# Fitting a nanobody around an aspartate on a greasy helix

A charged side chain between hydrophobic neighbours poses an awkward problem: a binder that covers the greasy surface also takes water away from the charge, which then needs new partners. The Myb-like domain-containing protein from Paxillus rubicundulus Ve08.2h10 presented such a site, a helix carrying an aspartate beside exposed isoleucines.

The target sequence: MSPSQAPTSAPVSWSLADVNVLIDEVIAQQAKAGDGLNFRPSVWTSISACPGLSKPVKGGPKTGKSCREKWKRVR

The starting binder, a nanobody of 122 residues: QVQLQESGGGLVQAGDSLRLSCTTSGSIFNIINVGWFRQAPGEEREFGASIHSYGGTRYADSVKGRFTISRDNAKNTVYLQMNSLKAEDTAVYYCAALRREGPDSDDYRPYWGQGTQVTVSS

The predicted pose of the binder on its target:
Amino acid sequence: MSPSQAPTSAPVSWSLADVNVLIDEVIAQQAKAGDGLNFRPSVWTSISACPGLSKPVKGGPKTGKSCREKWKRVR
Amino acid sequence: QVQLQESGGGLVQAGDSLRLSCTTSGSIFNIINVGWFRQAPGEEREFGASIHSYGGTRYADSVKGRFTISRDNAKNTVYLQMNSLKAEDTAVYYCAALRREGPDSDDYRPYWGQGTQVTVSS
């Protein structure tokens, strides 16, 4: 419940190049785990650390949560 | 369902070129990404190159400038042109496709080929 009342951080910006990196990293992580695409939070944190994702000029950094949320939209 | 068949692997010398092919069949119209991943013995499978439905391509740093991914939609085939091969490129190369399985945006499924061996003698 704690962050639901806080101001939202600046929106995370996702370029097409960022989305392509996300897709490739999700597939790579699935190959390692051998299960479906419902990863633990630590896996999403690892995906967010991929150097191919753009660093923010404006808005918030990519995090495990934002990668997972963006993945839902790619769906 | 989607079937992927890799071909084109083999034994070559350092400096040589190979072209791998990945042919997709079955329910192929909602494939959004095709990529090549590789796995050396005792290593984790790692990203090599990908081509996305909008035509964008991406490469791992270790292969940039040497490998080129391309697609022939008429043949449902994705190619990996591998030039200036090095011993460290020795691996089983797997083709992977990500397909949107249904009208609901929640359904994506990866499909994998069986792999093709590439061995580069130093």
């Amino acid at each position: 419940m704690s962050p639901s009342q806080a101001p939202t951080s600046a929106p995370v910006s996702w370029s097409l190049a960022d989305v392509n990196v996300l897709i490739d990293e999700v597939i790579a992580q699935q190959a390692k785990a051998g299960d479906g695409l419902n990863f633990r939070p630590s896996v999403w944190t690892s995906i967010s650390a991929c150097p191919g994702l753009s660093k923010p000029v404006k808005g918030g950094p990519k995090t495990g949560k934002s990668c997972r949320e963006k993945w839902k939209r790619v769906r | 369902q989607v079937q992927l068949q890799e071909s084109g692997g083999g034994l070559v010398q350092a400096g040589d070129s190979l072209r791998l092919s990945c042919t997709t069949s079955g329910s192929i119209f909602n494939i959004i990404n095709v990529g090549w991943f590789r796995q050396a013995p005792g290593e984790e499978r790692e990203f090599g190159a990908s081509i996305h439905s909008y035509g964008g391509t991406r490469y791992a740093d270790s292969v940039k400038g040497r490998f080129t991914i391309s697609r022939d939609n008429a043949k449902n085939t994705v190619y990996l042109q591998m030039n200036s091969l090095k011993a460290e490129d020795t691996a089983v190369y797997y083709c992977a496709a990500l397909r949107r399985e249904g009208p609901d945006s929640d359904d994506y499924r990866p499909y994998w080929g069986q792999g093709t061996q590439v061995t580069v003698s130093s």

All structures here were modelled, and every verdict on binding was a prediction drawn from them, with nothing measured. Residues are numbered sequentially along each chain, without an antibody numbering scheme. Each variant was built on the best design so far, the current lead.

## CDR2 and the edges of CDR3

In the starting model, binder residues N33, S50 and H52 hydrogen-bonded to target D24, and binder R58 formed a salt bridge with it. The nanobody's F37, L98 and W112 gathered around target I27, while CDR3 reached across to target W71 and V74.

The predicted affinity conferred by R58K with S105M trailed far behind that of the starting design. In CDR2, R58 had rested against target V21 while pairing with D24, whereas S105 in CDR3 had only grazed target K72. Lysine preserved the charge, yet the variant could not be placed reliably on the target.

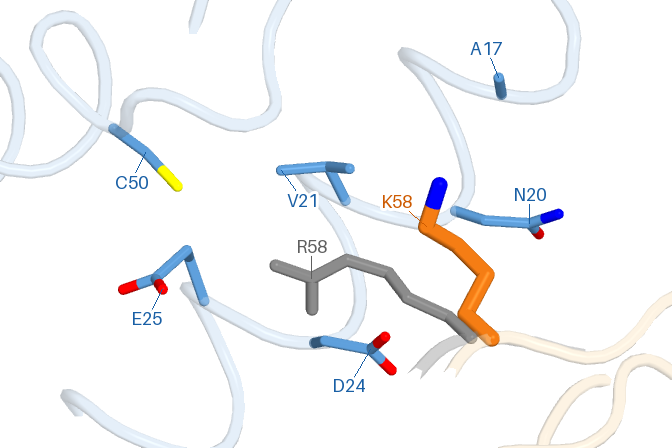
R58K near target N20, V21 and D24, with the old side chain in gray, the new one in orange and target residues in blue. Throughout, dashed lines are the polar contacts of just the one model drawn; the description keeps to bonds found in a majority of the models.

With R58Y, L98M and P110R in place, predicted binding fell sharply. The charge facing target D24 was gone, and two CDR3 contacts were altered too: L98 had lain against target I27 and W71, and P110 against target Q30 and L37. No dependable complex emerged, and the three effects could not be separated.

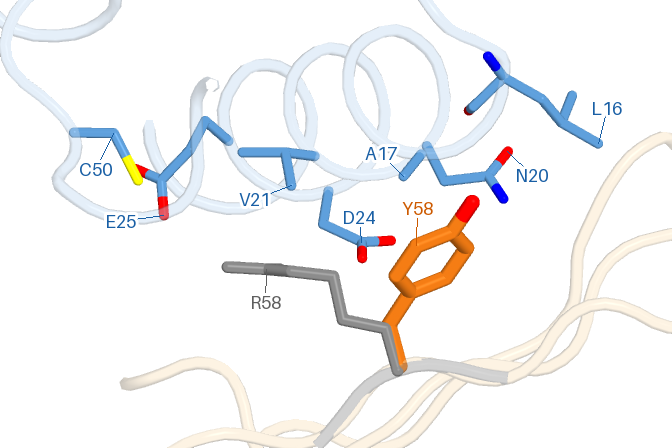
R58Y, overlaid on the earlier design's pose, near target N20, V21 and D24.

On its own, the R58I replacement greatly decreased the binder's computed affinity and left its orientation uncertain. Isoleucine offers a carboxylate neither charge nor hydrogen bonds, which suggested that position 58 needed a polar link to target D24.

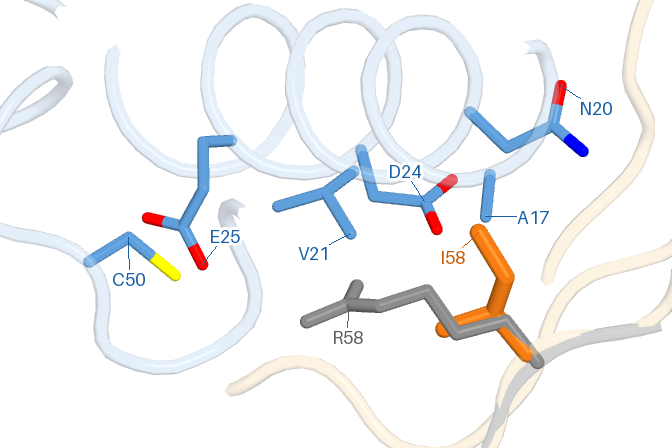
R58I, superimposed on the earlier pose, beside target V21, D24 and E25.

The affinity expected from I32T, R100K and P110F was far below the current lead's. Binder I32 in CDR1 had only brushed target I23 and V74, as R100 in CDR3 had brushed target R75. Losing the proline's closer fit against target Q30 and L37 was a plausible cause, but there was no trustworthy structure to confirm it.

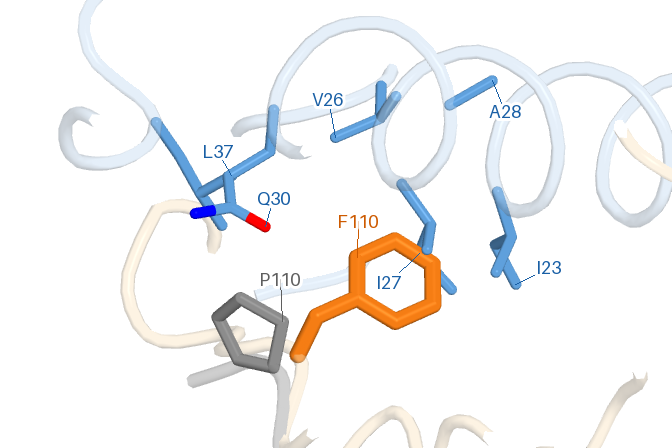
P110F, laid onto the earlier pose, near target I27, Q30 and L37.

With R58K and S105N, modelled binding dropped steeply, and no convincing arrangement was found. Both variants with lysine at 58 had now fared badly. Perhaps its amine could not reproduce arginine's broad contact with target D24, although binder position 105 had changed each time too.

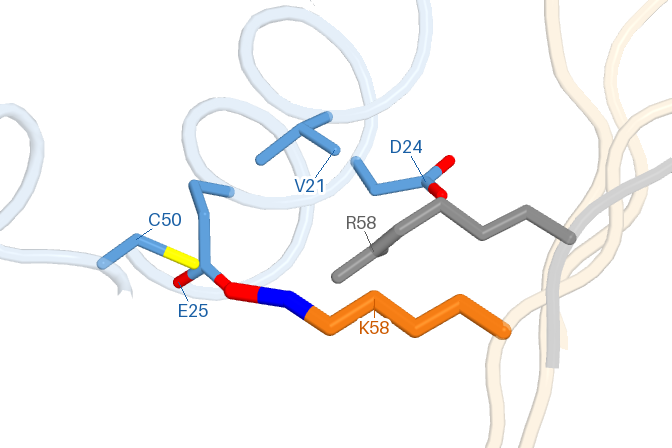
R58K alongside target V21, D24 and E25.

Within CDR2, Y54N and N58's introduction by R58N together increased predicted affinity. Binder Y54 had leaned on target L16, whereas N54 hydrogen-bonded to target N20. Binder N58 exchanged the salt bridge for a hydrogen bond to target D24, so a positive charge was evidently dispensable in this combination. Both asparagines were carried forward in the new lead.

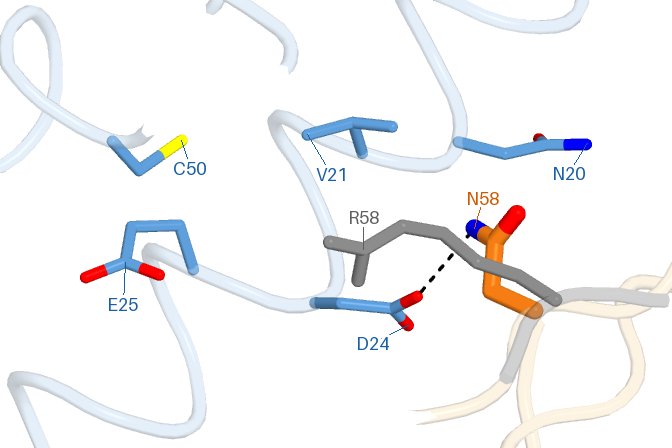
R58N with target N20, V21 and D24.

## CDR3 and the centre of the site

The computed affinity conferred by S105Y, D106P and Y108F exceeded that of the current lead. Binder F108 still lay against target W71 and V74 but lacked the tyrosine's hydrogen bonds to the target backbone at V74 and R75. Binder position 105 had no lasting contact before or after, and P106 gained only a faint one with target R75. The contacts did not explain the gain, though proline may have stiffened the loop. All three replacements were kept.

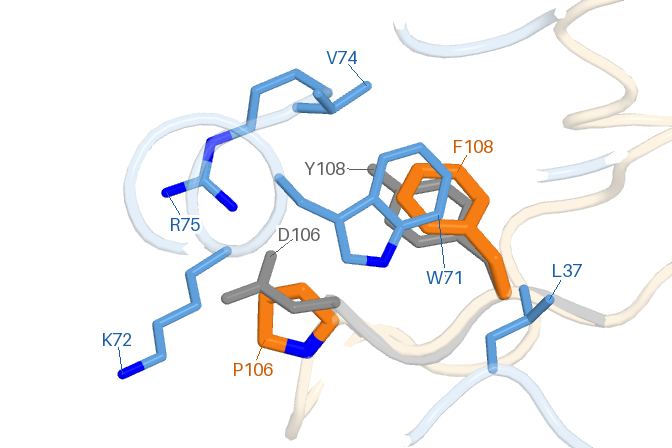
Y108F and D106P near target W71, K72, V74 and R75.

With H52K and L98I in place, expected binding fell a long way. Binder H52 had hydrogen-bonded to target N20 and D24 while touching I23. Lysine made a salt bridge to target D24, but gave up the N20 hydrogen bond and the I23 contact, and binder N33 lost its own bond to D24. Since I98 retained leucine's partners, a disturbed polar network seemed the likelier cause, despite some added packing by CDR3.

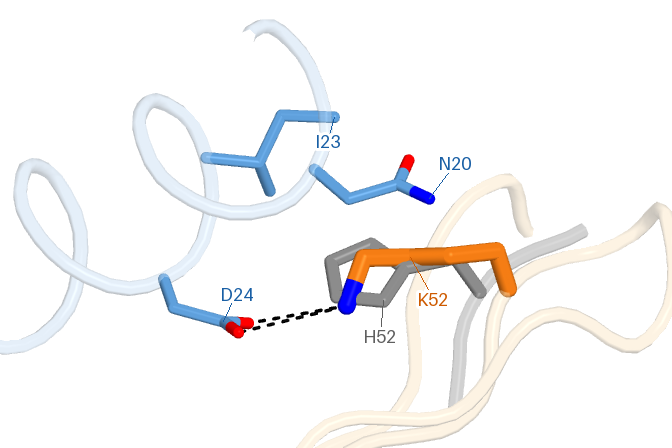
H52K among target N20, I23 and D24.

Combining S50A, F108Y and P110G greatly decreased modelled affinity, leaving no credible bound structure. Alanine removed the CDR2 hydroxyl that had bonded to target D24, glycine removed the ring lying against target Q30 and L37, and tyrosine restored a hydroxyl to the residue that had covered target W71. Any of these could have contributed.

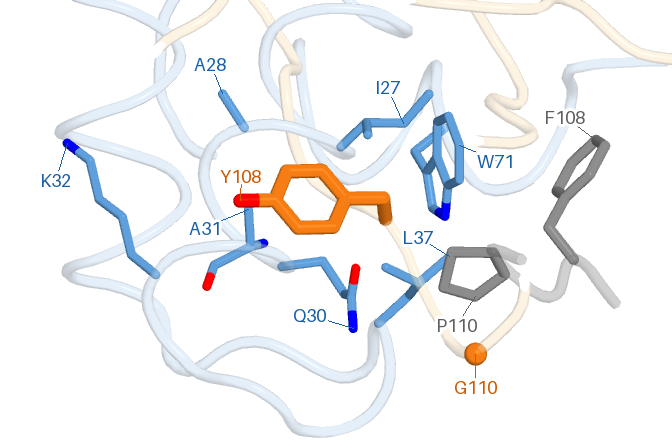
F108Y and P110G, overlaid on the earlier pose, near target I27, Q30, L37 and W71.

The affinity predicted for N54Y, F108Y and R109I trailed the current lead's by a wide margin. Binder Y108 hydrogen-bonded to the target backbone from W71 to V74, and position 109 remained without a stable partner. However, Y54 gave up the bond to target N20, binder H52 lost its hold on target I23 and D24, and binder L98 left target I27. New bonds at the edge apparently could not make up for a loosened centre.

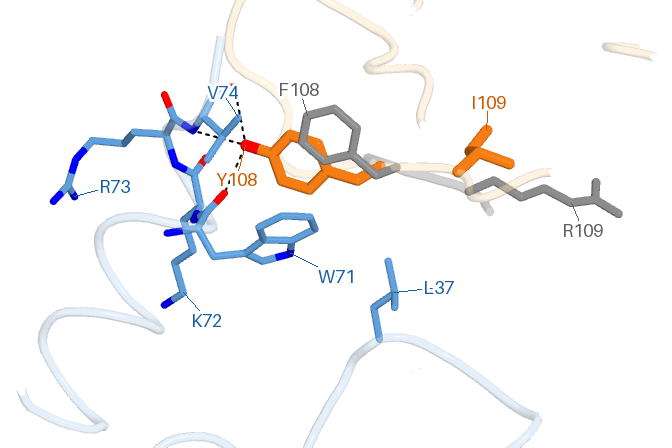
F108Y and R109I with target W71, K72, R73 and V74.

## The asparagines of CDR2

With N58T alone, predicted binding fell. Asparagine had hydrogen-bonded to target D24, while threonine merely skimmed target N20 and D24. Polarity seemed insufficient without the reach and geometry to make the bond.

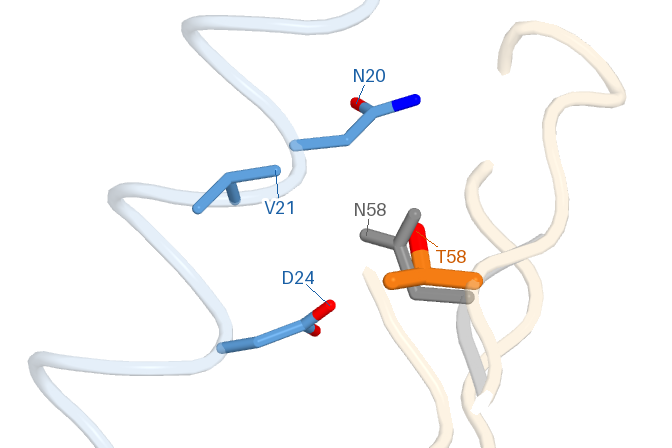
N58T beside target N20, V21 and D24.

The N54I replacement decreased the binder's computed affinity. Isoleucine settled against target L16 in place of the side-chain hydrogen bond to target N20. Although the backbone of binder G55 picked up a bond to that same residue, the amide appeared to suit this edge better than a hydrophobic group.

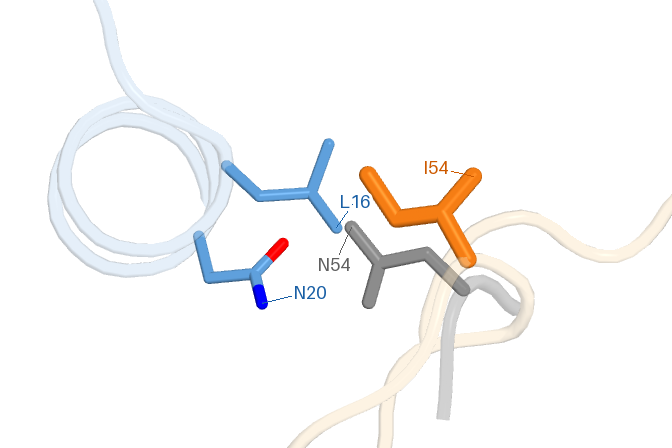
N54I with target L16 and N20.

The expected affinity conferred by N58A and R100Q lay far below that of the current lead. Glutamine removed a close approach of like charges between binder R100 and target R75, along with most of their contact. Alanine could not hydrogen-bond to target D24, a likely cost given the threonine result.

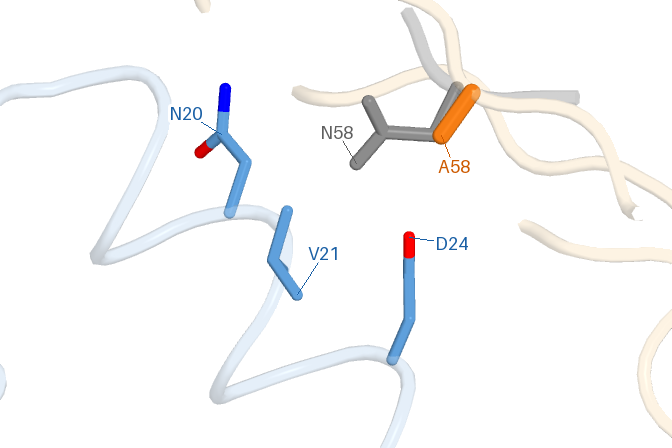
N58A near target N20, V21 and D24.

With N54M, N58R and L98Y in place, modelled binding declined sharply. Binder R58 regained its salt bridge and Y98 also bonded to target D24, but M54 made no lasting contact where asparagine had held target N20. Hydrophobic packing shifted as well: binder position 98 lost target W71, and binder F108 lost target V74. Giving the aspartate more partners did not appear to be enough.

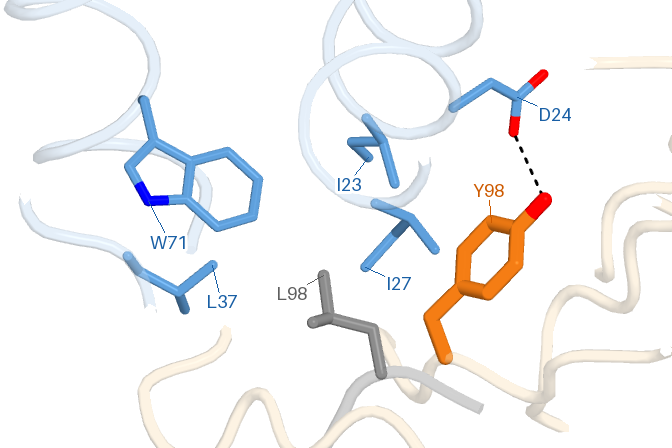
L98Y among target I23, D24, I27 and W71.

## The helix face around target I23 and I27

Within CDR1, the N33F change increased predicted affinity. Asparagine had touched target I23 and hydrogen-bonded to D24, whereas phenylalanine spread across target I23, D24 and I27. With binder S50, H52 and N58 still serving the carboxylate, covering the isoleucines was probably worth more than the lost bond. F33 joined the current lead.

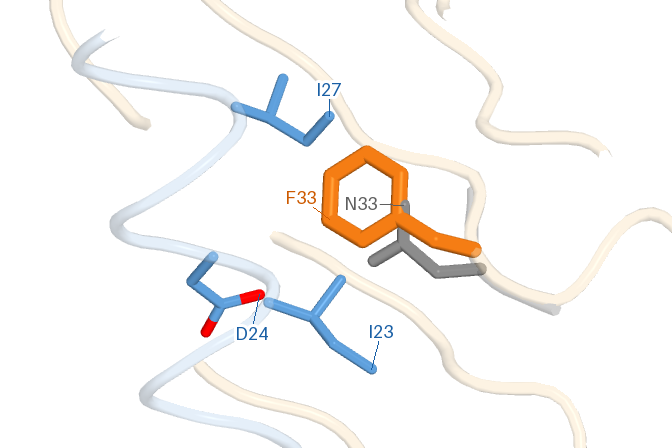
N33F with target I23, D24 and I27.

The computed affinity with S50I and L98H fell far short of the current lead's, and the binder found no reliable placement. A bulky hydrocarbon replaced the serine that had bonded to target D24, while a polar ring replaced the leucine against target I27 and W71. Either mismatch might have been responsible.

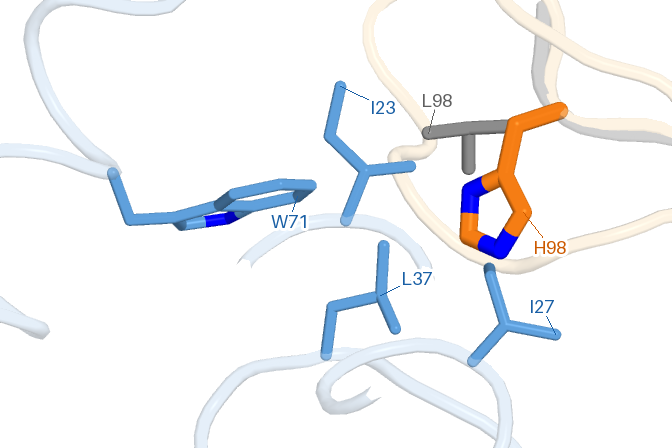
L98H, superimposed on the earlier pose, near target I23, I27, L37 and W71.

With H52S in place, predicted binding dropped steeply, and no well-defined complex remained. Histidine had both covered target N20 and I23 and hydrogen-bonded to D24. Serine was presumably too small for that double role, which lysine had also failed to reproduce.

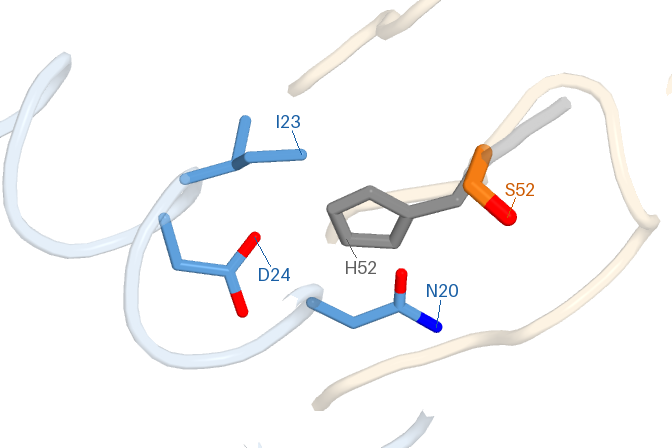
H52S, laid onto the earlier pose, beside target N20, I23 and D24.

## The whole interface

The best design carried N33F, Y54N, R58N, S105Y, D106P and Y108F, and was predicted to bind far better than the start. In its confidently modelled complex, binder Y105 and P106 had also come to rest on target R75 and K72, respectively.

Its sequence: QVQLQESGGGLVQAGDSLRLSCTTSGSIFNIIFVGWFRQAPGEEREFGASIHSNGGTNYADSVKGRFTISRDNAKNTVYLQMNSLKAEDTAVYYCAALRREGPDYPDFRPYWGQGTQVTVSS

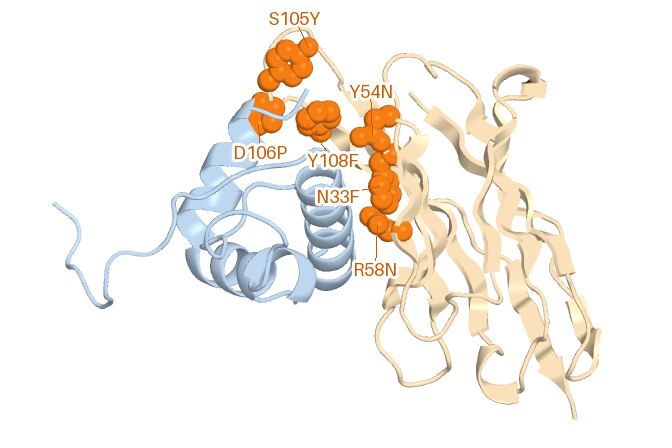
The final complex, with the target in pale blue, the binder in pale orange and side chains that differ from the start as orange spheres.

The predictions favored a ring of hydrogen-bonding side chains around target D24: serine at binder position 50, histidine at 52 and asparagine at 58, with another asparagine at 54 for target N20. Single replacements supported the choices at 52, 54 and 58, while 50 was only changed alongside other positions.

Around that polar centre, they favored hydrophobic cover. The clearest case was binder F33 over target I23 and I27. Combined replacements also pointed to binder L98 and F108 against target W71, and binder P110 against target Q30 and L37. The nanobody's framework supplied packing from F37, F47 and W112 and a salt bridge from E44 to target K32, though none of these was varied.

The predictions argued against side chains at binder position 58 that cannot bond to the aspartate, against replacing the histidine at 52, and against hydrophobic residues at 54. They also gave no reward for extra salt bridges or backbone hydrogen bonds that came at the expense of the central fit.